The target was cytochrome b-c1 complex subunit 6 from Musaceae, possibly just one domain of it: MADEEPVDPKQYLEETCKPKCVRPLRAYQACVERIKGDETGHKHCTGQYFDYWKCVDDCVALKLFVKLK

The starting binder was an antibody Fv: VH: QVQLKESGPGLVAPSQSLSITCTVSGFSLTGYALNWVRQPPEKGLEWLGMIFDFGNISYNSALKSRLSITKDNSKSQVFLKMNSLQTDDTARYYCAMQSSSLTAAYWGQGTLVTVSA VL: NIMMTQSPSSLAVSAGEKVTMSCKSSQSLLGSWSKGNYLAWYQQKPGQSPKLLIYWGSNRASGVPDRFTGSGSGTDFTLTINSVQTEDLAVYYCHQLYDGSTFGGGTKLEIK

Here is the predicted structure of the unmutated complex.
């Protein structure tokens, strides 16, 4: 018997999916480090941030679909 | 049931600082980016900056030297501070949340800030 | 910085007419990994906060009538309102989230 019983299945699946999205997370973190010294303010990591969350959300959507079948 | 509400000073004298609080209810700030956007009267939308759930911040480059965005996750609040206000900083200031999938966005009502002697 | 240019700046049409407005970005908004366009359209009615109409370049947000259609890819995007209603009087903004955030200057739609 599992020791956990999720209260919110979506939140539980998000935590399960985050370890599967290490590549986009590393790309985001690398971007943040790359622009750390930028004083112009023209450099951003918004695309990398949303790439990471798209990976997580795609994983969650797939797992929710499987559970509903 | 996501709700955002901006709370600010209304009237500010030139050269003073602006502080606005965005209070978020109905969910956690995790997995979202919170934006500050302003709109001068009869003009378009101008992005001010964004704070990510990881804590890093992106600012509009033209305004970066005058802006500070911070958050308090325990209170579900995000704060905007802008220094050295001038009359052309008069605008309605919005906070807006972008869902991580970009499929939804939530905007507050905005708070009017008038910069006048 | 990504520049967003909207045209026309304003237009007026009769109810029931088709409206098309343009948004151009100075750089491609198409994510090579995600294969999606980081482009949204917002509607702002007089006295109201902006409301999301279109996300990912072409997807209607929840509750948005199907007369609103987003199209285009890369640098060229179009919002079409197939049969304009009187309640569609608003300013329409395009919005990129690929590199920072930039709003277009807006297209004001009036009903004759």
């Amino acid at each position: 018997m599992a020791d956990e019983e999720p209260v919110d299945p979506k939140q539980y699946l998000e935590e399960t999916c985050k370890p599967k999205c290490v590549r986009p997370l590393r790309a985001y973190q690398a971007c943040v480090e790359r622009i750390k010294g930028d004083e112009t303010g023209h450099k951003h990591c918004t695309g990398q941030y949303f790439d990471y969350w798209k990976c997580v959300d795609d994983c969650v959507a797939l797992k929710l679909f499987v559970k509903l079948k | 049931q996501v709700q955002l509400k901006e709370s600010g000073p209304g009237l500010v004298a030139p050269s003073q600082s602006l502080s606005i609080t965005c209070t978020v209810s109905g969910f956690s700030l995790t997995g979202y980016a919170l934006n500050w956007v302003r709109q001068p009267p009869e003009k378009g939308l101008e992005w001010l900056g964004m704070i990510f759930d990881f804590g890093n911040i992106s600012y509009n480059s033209a305004l970066k030297s005058r802006l500070s965005i911070t958050k308090d996750n325990s209170k579900s609040q995000v704060f905007l501070k802008m220094n050295s206000l001038q009359t052309d900083d008069t605008a309605r200031y919005y906070c807006a949340m972008q869902s991580s999938s970009l499929t939804a966005a939530y905007w507050g009502q905005g708070t009017l800030v008038t910069v006048s002697a | 910085n990504i520049m967003m240019t909207q045209s026309p700046s304003s237009l007026a049409v009769s109810a029931g007419e088709k409206v098309t407005m343009s948004c151009k970005s100075s750089q491609s908004l198409l994510g090579s990994w995600s294969k999606g366009n980081y482009l949204a359209w917002y509607q702002q009615k007089p006295g109201q906060s902006p409301k999301l109409l279109i996300y990912w370049g072409s997807n209607r947000a929840s509750g948005v009538p199907d007369r609103f259609t987003g199209s285009g890819s890369g640098t060229d995007f179009t919002l079409t309102i197939n049969s304009v209603q009187t309640e569609d009087l608003a300013v329409y903004y395009c919005h990129q989230l690929y590199d920072g955030s930039t709003f277009g200057g807006g297209t004001k739609l009036e009903i004759k």

Binder residues carry the prefix H: (heavy) or L: (light), target residues have none, and numbering is sequential along each chain. The site combined a helical surface, including Y28, Y49, F50, D51 and W53, with a loop running through H42 and H44. At the start, CDR-H2 lay against Y28 and Y49, CDR-H3 reached F50 and W53, CDR-L1 met D51 and K54, and CDR-L3 hydrogen-bonded to T46 and G47. All structures and shifts in binding were computed, and none was checked by experiment. Each round was compared with the reference, the best design up to that point.

The first round made H:N56->D, and predicted binding was unchanged. The aspartate kept the asparagine's hydrogen bond to Y28 but no longer packed against V32. Either side chain can accept a bond from a tyrosine hydroxyl, which may explain the tolerance. The starting design remained the reference.

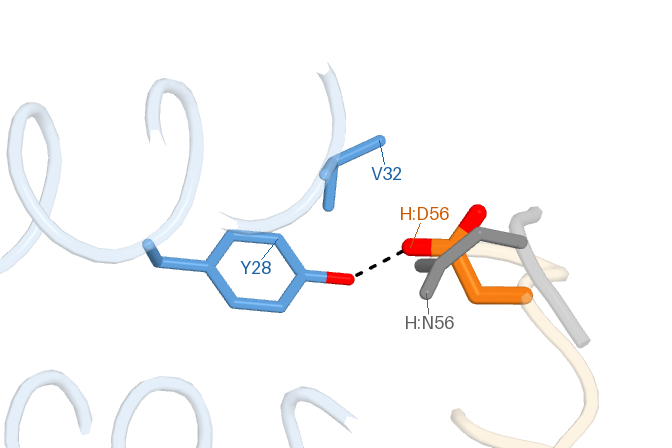
H:N56->D beside Y28 and V32, with the old side chain gray, the new one orange and target residues blue. Only one of the repeated predictions is pictured each time, with dashes for its possible hydrogen bonds; the description keeps to bonds found in a majority of the models.

With L:D99->H in round 2, predicted affinity was higher. The aspartate in CDR-L3 had only grazed H42, H44 and T46, whereas the histidine hydrogen-bonded to the backbone of H42 and packed against K43 and H44. The benefit could have come from those contacts or from removing a poorly paired charge at the interface. This design became the reference.

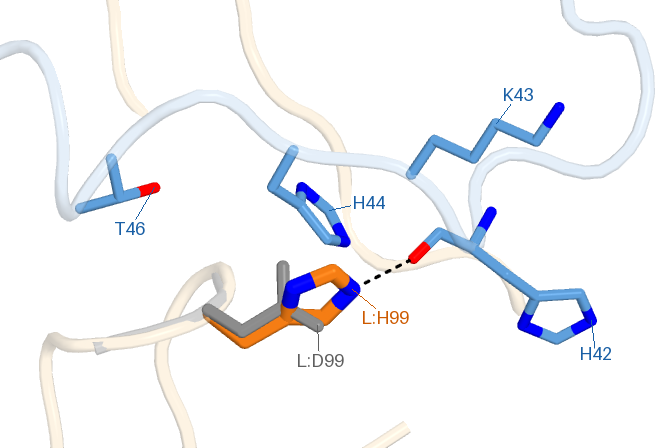
L:D99->H with H42, K43, H44 and T46.

Round 3 combined H:D53->G + H:S58->N, and predicted binding was reduced. H:D53 had packed on Y49 and hydrogen-bonded to it, while H:S58 had bonded to H44. The variant could not be placed reliably on the target, so its contacts were unknown. Glycine has no side chain to hold Y49 and can loosen a loop, but either change could have been responsible. Neither was kept.

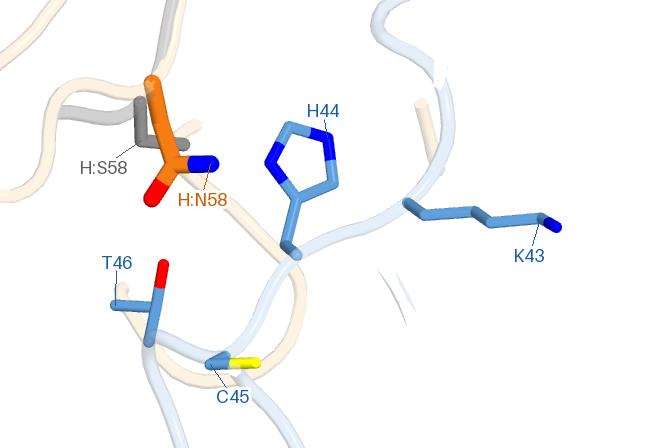
H:S58->N with K43, H44, C45 and T46.

In round 4, H:F52->D + L:W33->Y improved predicted binding. In CDR-H2, the phenylalanine had rested on T46 and Y49; the aspartate still packed on Y49 and added a hydrogen bond to Y28. In CDR-L1, the smaller tyrosine kept the tryptophan's contact with D51 and touched C55 instead of P24. Elsewhere, H:S58 lost its bond to H44. Giving the Y28 hydroxyl a short polar partner plausibly helped, although the two changes were not separated. Both entered the reference.

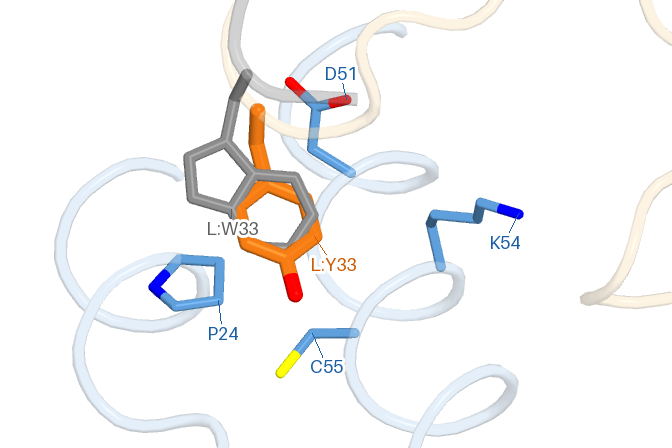
L:W33->Y with P24, D51, K54 and C55.

Round 5 tried H:S58->H + L:S32->Y, and predicted affinity was lower. Both serines had been at the margin of contact. The histidine now packed on C45 and T46, and the tyrosine's backbone bonded to D51. Their neighbours shifted, however: H:W47 lost H44, H:M50 moved from T46 to Y49, and L:Y33 moved from C55 to R23. The larger side chains may have disturbed more useful packing than they supplied, and the pair was dropped.

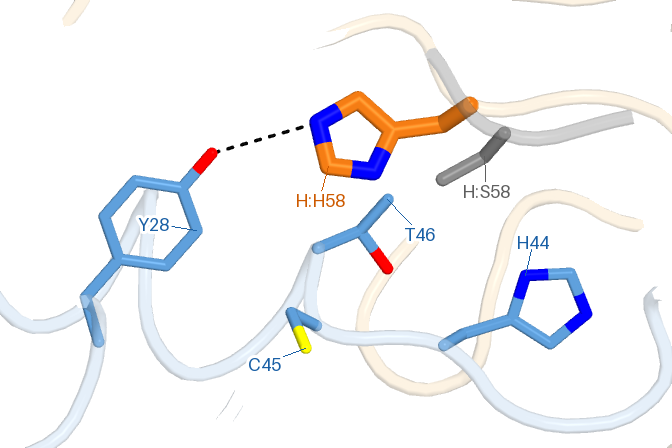
H:S58->H with Y28, H44, C45 and T46.

After H:S100->T in round 6, predicted binding was unchanged. This CDR-H3 residue still packed on W53 but lost its hydrogen bond to D57. That bond was probably worth little, as is common where water can take a partner's place. The serine stayed.

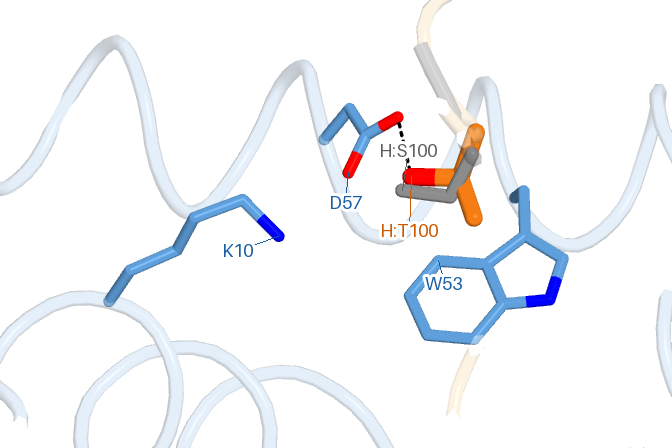
H:S100->T with K10, W53 and D57.

For H:A33->V + H:D53->T, in round 7, predicted affinity was higher. In CDR-H1, alanine had touched only Y49, while valine reached both Y49 and F50. The threonine kept the aspartate's hydrogen bond to Y49, though not its packing, and H:S100 gained both a bond and packing with Y49. Extra nonpolar surface against the aromatic rings and a hydrogen bond made without a charge were both reasonable explanations. The pair was carried into the reference.

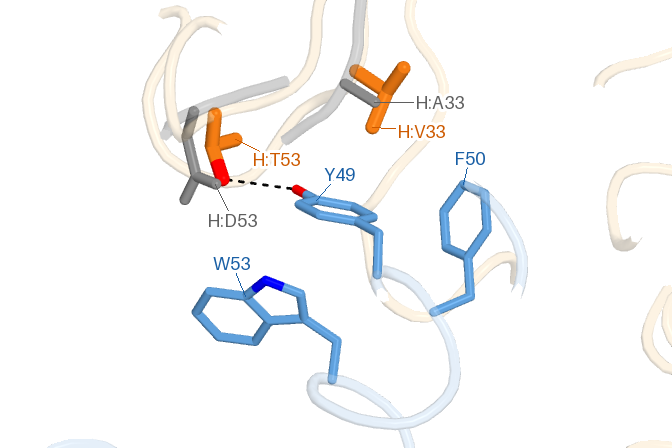
H:D53->T and H:A33->V with Y49, F50 and W53.

Round 8 brought H:N56->D + L:S32->E, which reduced predicted binding. H:D56 preserved the contacts with Y28 and V32. L:S32 had lacked a steady contact, while the glutamate bonded to D51 through its backbone, as L:Y33 and L:S34 now also did. H:S100 stopped packing on Y49. Since H:N56->D alone had been neutral in an earlier background, suspicion fell on the glutamate. As in round 5, a larger residue there may have shifted CDR-L1, this time also bringing negative charge near D51. The reference was retained.

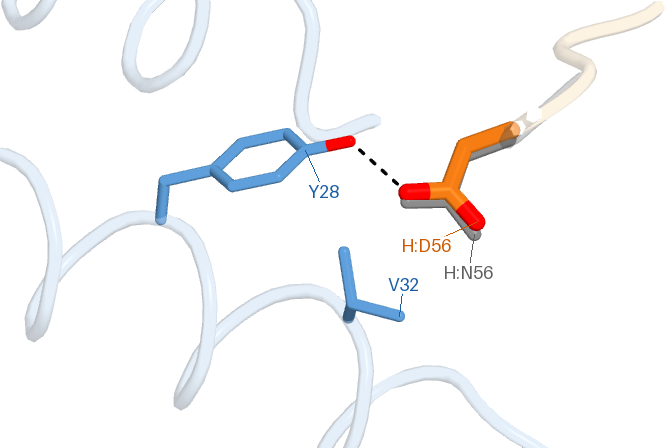
H:N56->D with Y28 and V32.

Predicted affinity for H:D52->N + H:S58->L, in round 9, was lower. The asparagine reproduced the aspartate's contacts with Y28 and Y49. The leucine packed on H44, which the serine had hardly reached, but H:W47 lost H44 and H:N56 lost V32. Crowding at H:58 was one possible cause, and a weaker bond to Y28 from a neutral amide was another. Both changes were discarded.

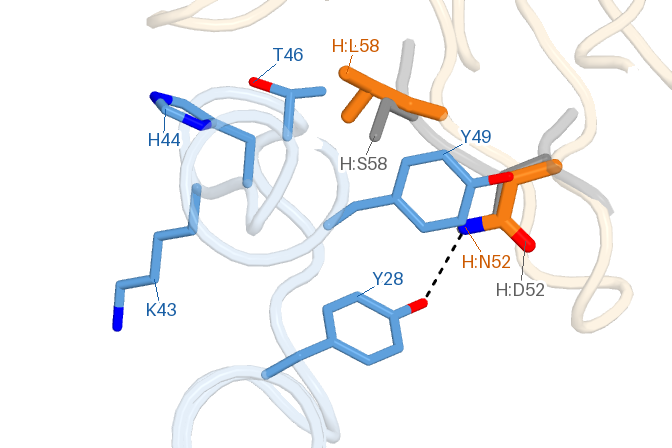
H:D52->N and H:S58->L with Y28, K43, H44, T46 and Y49.

Round 10, L:K35->G, left predicted binding unchanged. Neither residue made a lasting contact with the target, so this CDR-L1 side chain seemed to contribute little. H:F54 picked up L25 without evident benefit, and the lysine was kept.

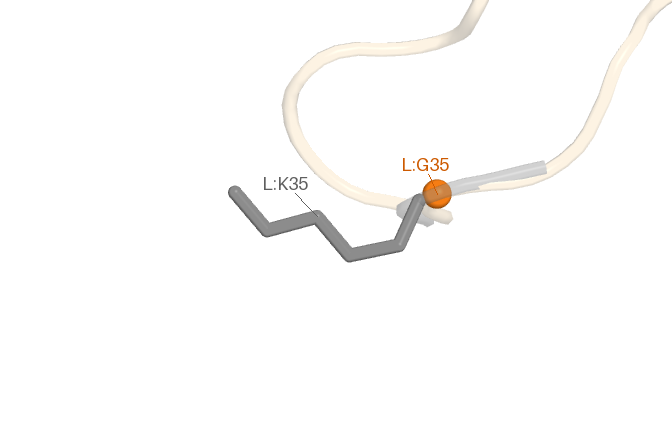
L:K35->G, with no target residue close enough to be drawn.

With H:D52->M + H:T53->S in round 11, predicted binding was reduced. Methionine packed on T46 and Y49, much as the original phenylalanine had, and gave up the hydrogen bond to Y28. Serine kept the threonine's bond to Y49 and added another through the backbone. The missing polar partner for Y28 was the more obvious suspect, though loss of the threonine's methyl group could also have mattered. The reference stood.

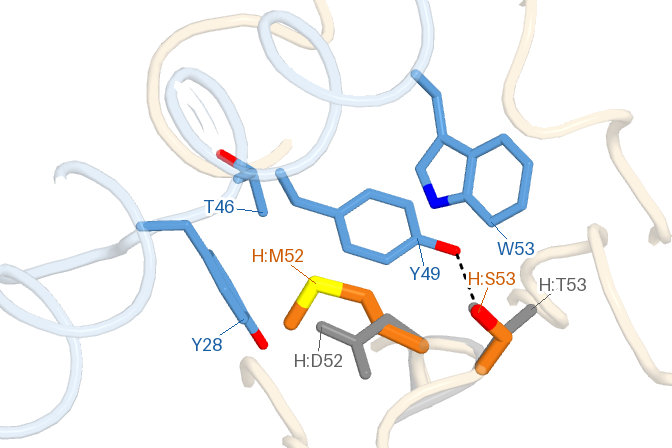
H:D52->M and H:T53->S with Y28, T46, Y49 and W53.

Round 12 paired H:Y59->E + L:H99->L, and predicted binding was unchanged. H:59 only brushed G41 and H44 with either side chain, and H:K64 lost its bond to the backbone of D38. The leucine packed on H44, which L:H99 scarcely touched in this reference. This suggested that round 2 owed more to removing the aspartate than to anything specific about histidine. Neither change was adopted.

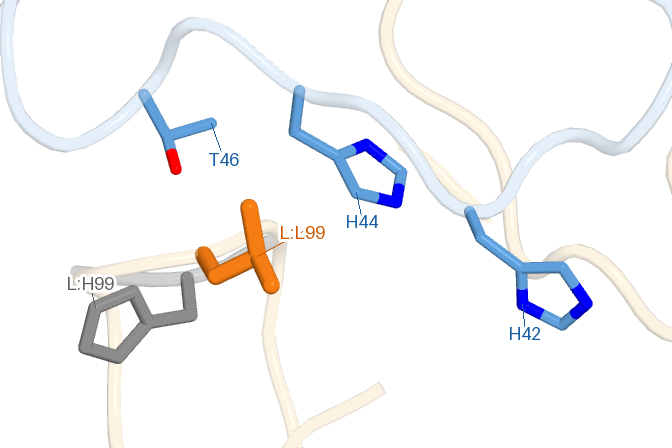
L:H99->L with H42, H44 and T46.

In round 13, H:D52->H + L:Y33->W made predicted affinity much lower. The histidine still bonded to Y28 and packed on Y49, and the tryptophan added R23 to the tyrosine's contacts with P24 and D51. H:N56 lost V32, but the contacts did not account for so large a fall. A ring may simply have fitted H:52 less well than a small carboxylate. The pair was set aside.

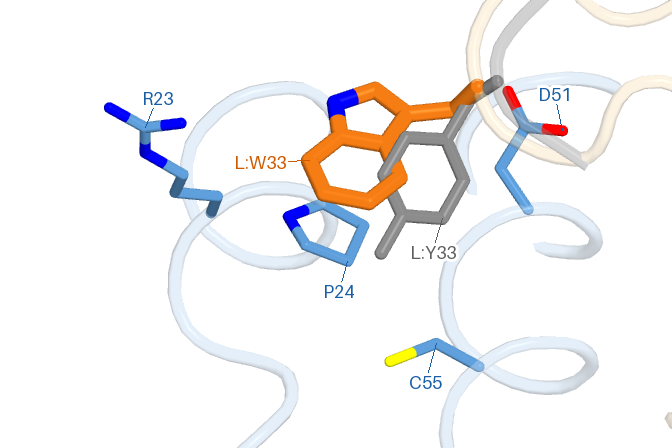
L:Y33->W with R23, P24, D51 and C55.

H:D52->F + L:Y33->F followed in round 14, and predicted binding was greatly reduced. H:F52 lay on T46 and Y49 with no bond to Y28, while H:N56 lost V32 and H:S100 lost its packing on Y49. L:F33 kept P24 and D51, added R23 and A27, and formed a backbone bond to D51. The wider light-chain contact apparently could not offset the disruption around CDR-H2, though the tyrosine's lost hydroxyl may have shared the blame. The reference stayed as it was.

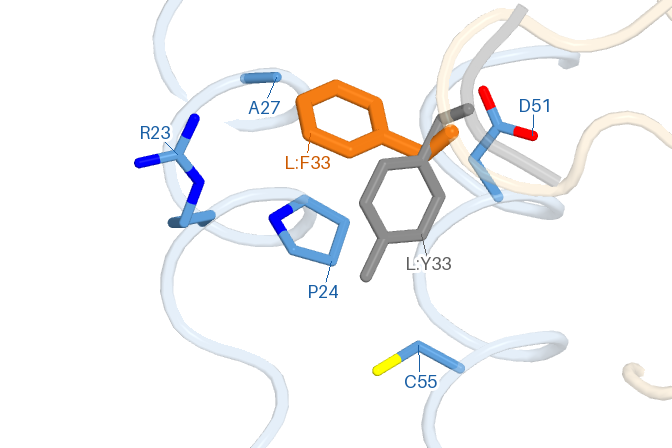
L:Y33->F with R23, P24, A27, D51 and C55.

Under L:Y38->K + L:Y98->G, in round 15, predicted binding was unchanged. The lysine still packed on F50, added G47, and replaced the tyrosine's hydrogen bonds to D51 with a salt bridge. Glycine lost the packing on G47 but kept the backbone bond to it, while L:L97 took over the backbone bond to T46. H:N56 let go of Y28 and V32. Gains and losses may have balanced, with CDR-L3 relying largely on its main chain. The changes were not carried forward.

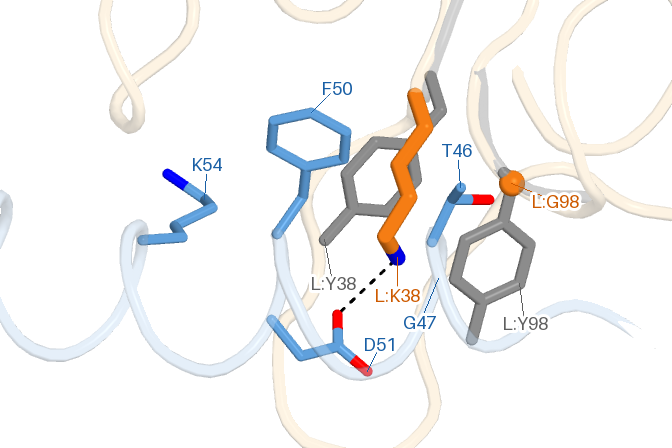
L:Y38->K and L:Y98->G with T46, G47, F50, D51 and K54.

Round 16 tested H:D52->N + H:L102->P, and predicted affinity was lower. Asparagine again kept the contacts with Y28 and Y49, but proline lost the leucine's packing on F50. H:V33 also lost F50, H:S100 its bond to Y49, and H:N56 its contact with V32. Uncovering F50 was a likely cost, although H:D52->N had now appeared in two weakened pairs. This one was dropped too.

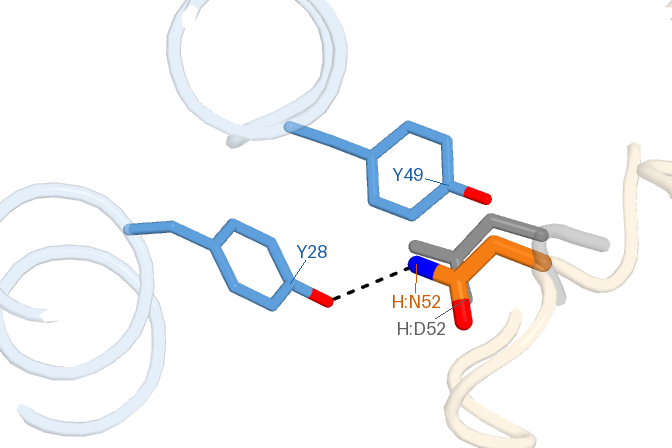
H:D52->N with Y28 and Y49.

With L:Y33->I + L:L97->K in round 17, predicted binding was unchanged. Isoleucine left P24 and only skimmed D51. Lysine packed on F50 as leucine had, presumably through its hydrocarbon stem, and H:W47 lost H44. A ring at L:33 thus seemed dispensable, pointing to H:52 as the likelier driver in rounds 4, 13 and 14. The reference was kept.

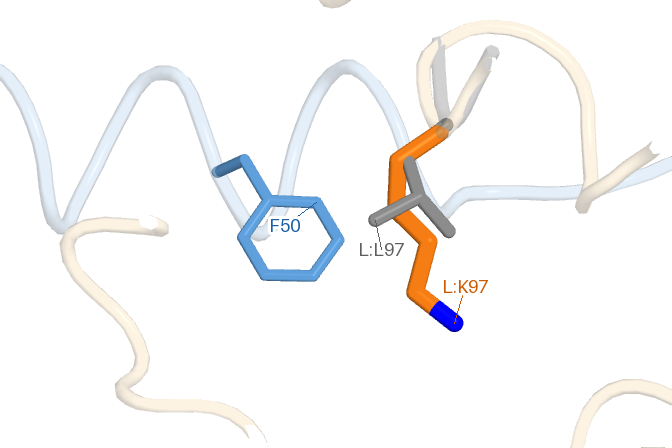
L:L97->K with F50.

The best design overall came from round 7 and carried H:A33->V + H:F52->D + H:D53->T + L:W33->Y + L:D99->H. Its predicted binding was greatly improved over the start, with moderate confidence in the modelled interface.

Its sequence was: VH: QVQLKESGPGLVAPSQSLSITCTVSGFSLTGYVLNWVRQPPEKGLEWLGMIDTFGNISYNSALKSRLSITKDNSKSQVFLKMNSLQTDDTARYYCAMQSSSLTAAYWGQGTLVTVSA VL: NIMMTQSPSSLAVSAGEKVTMSCKSSQSLLGSYSKGNYLAWYQQKPGQSPKLLIYWGSNRASGVPDRFTGSGSGTDFTLTINSVQTEDLAVYYCHQLYHGSTFGGGTKLEIK

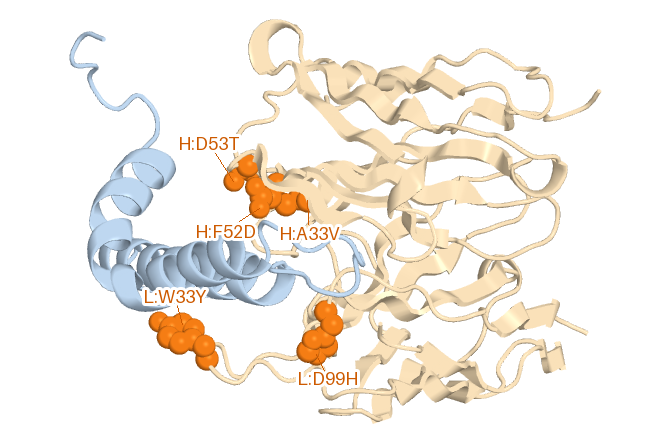
The whole final complex, with the target pale blue, the binder pale orange and side chains that differ from the start as orange spheres.

Taken together, the predictions favored a binder centred on Y28, Y49 and F50. They favored aspartate at H:52 to bond with Y28, a small hydrogen-bonding residue such as threonine at H:53 for Y49, and nonpolar packing on F50 from H:V33, H:L102 and the side chain at L:97. Every replacement of H:D52 came with lower predicted affinity, most sharply when it was a ring, although each had a companion change. Around this core, the models accepted tyrosine or lysine at L:38 as a partner for D51, kept the CDR-L3 backbone against T46 and G47, and preferred histidine or leucine to aspartate at L:99. L:33, L:35 and H:59 appeared more forgiving. On the evidence of paired changes, the predictions argued against enlarging the serines at H:58 and L:32, and against glycine at H:53 or proline at H:102. Extra contacts at the rim were no sure sign of better predicted binding.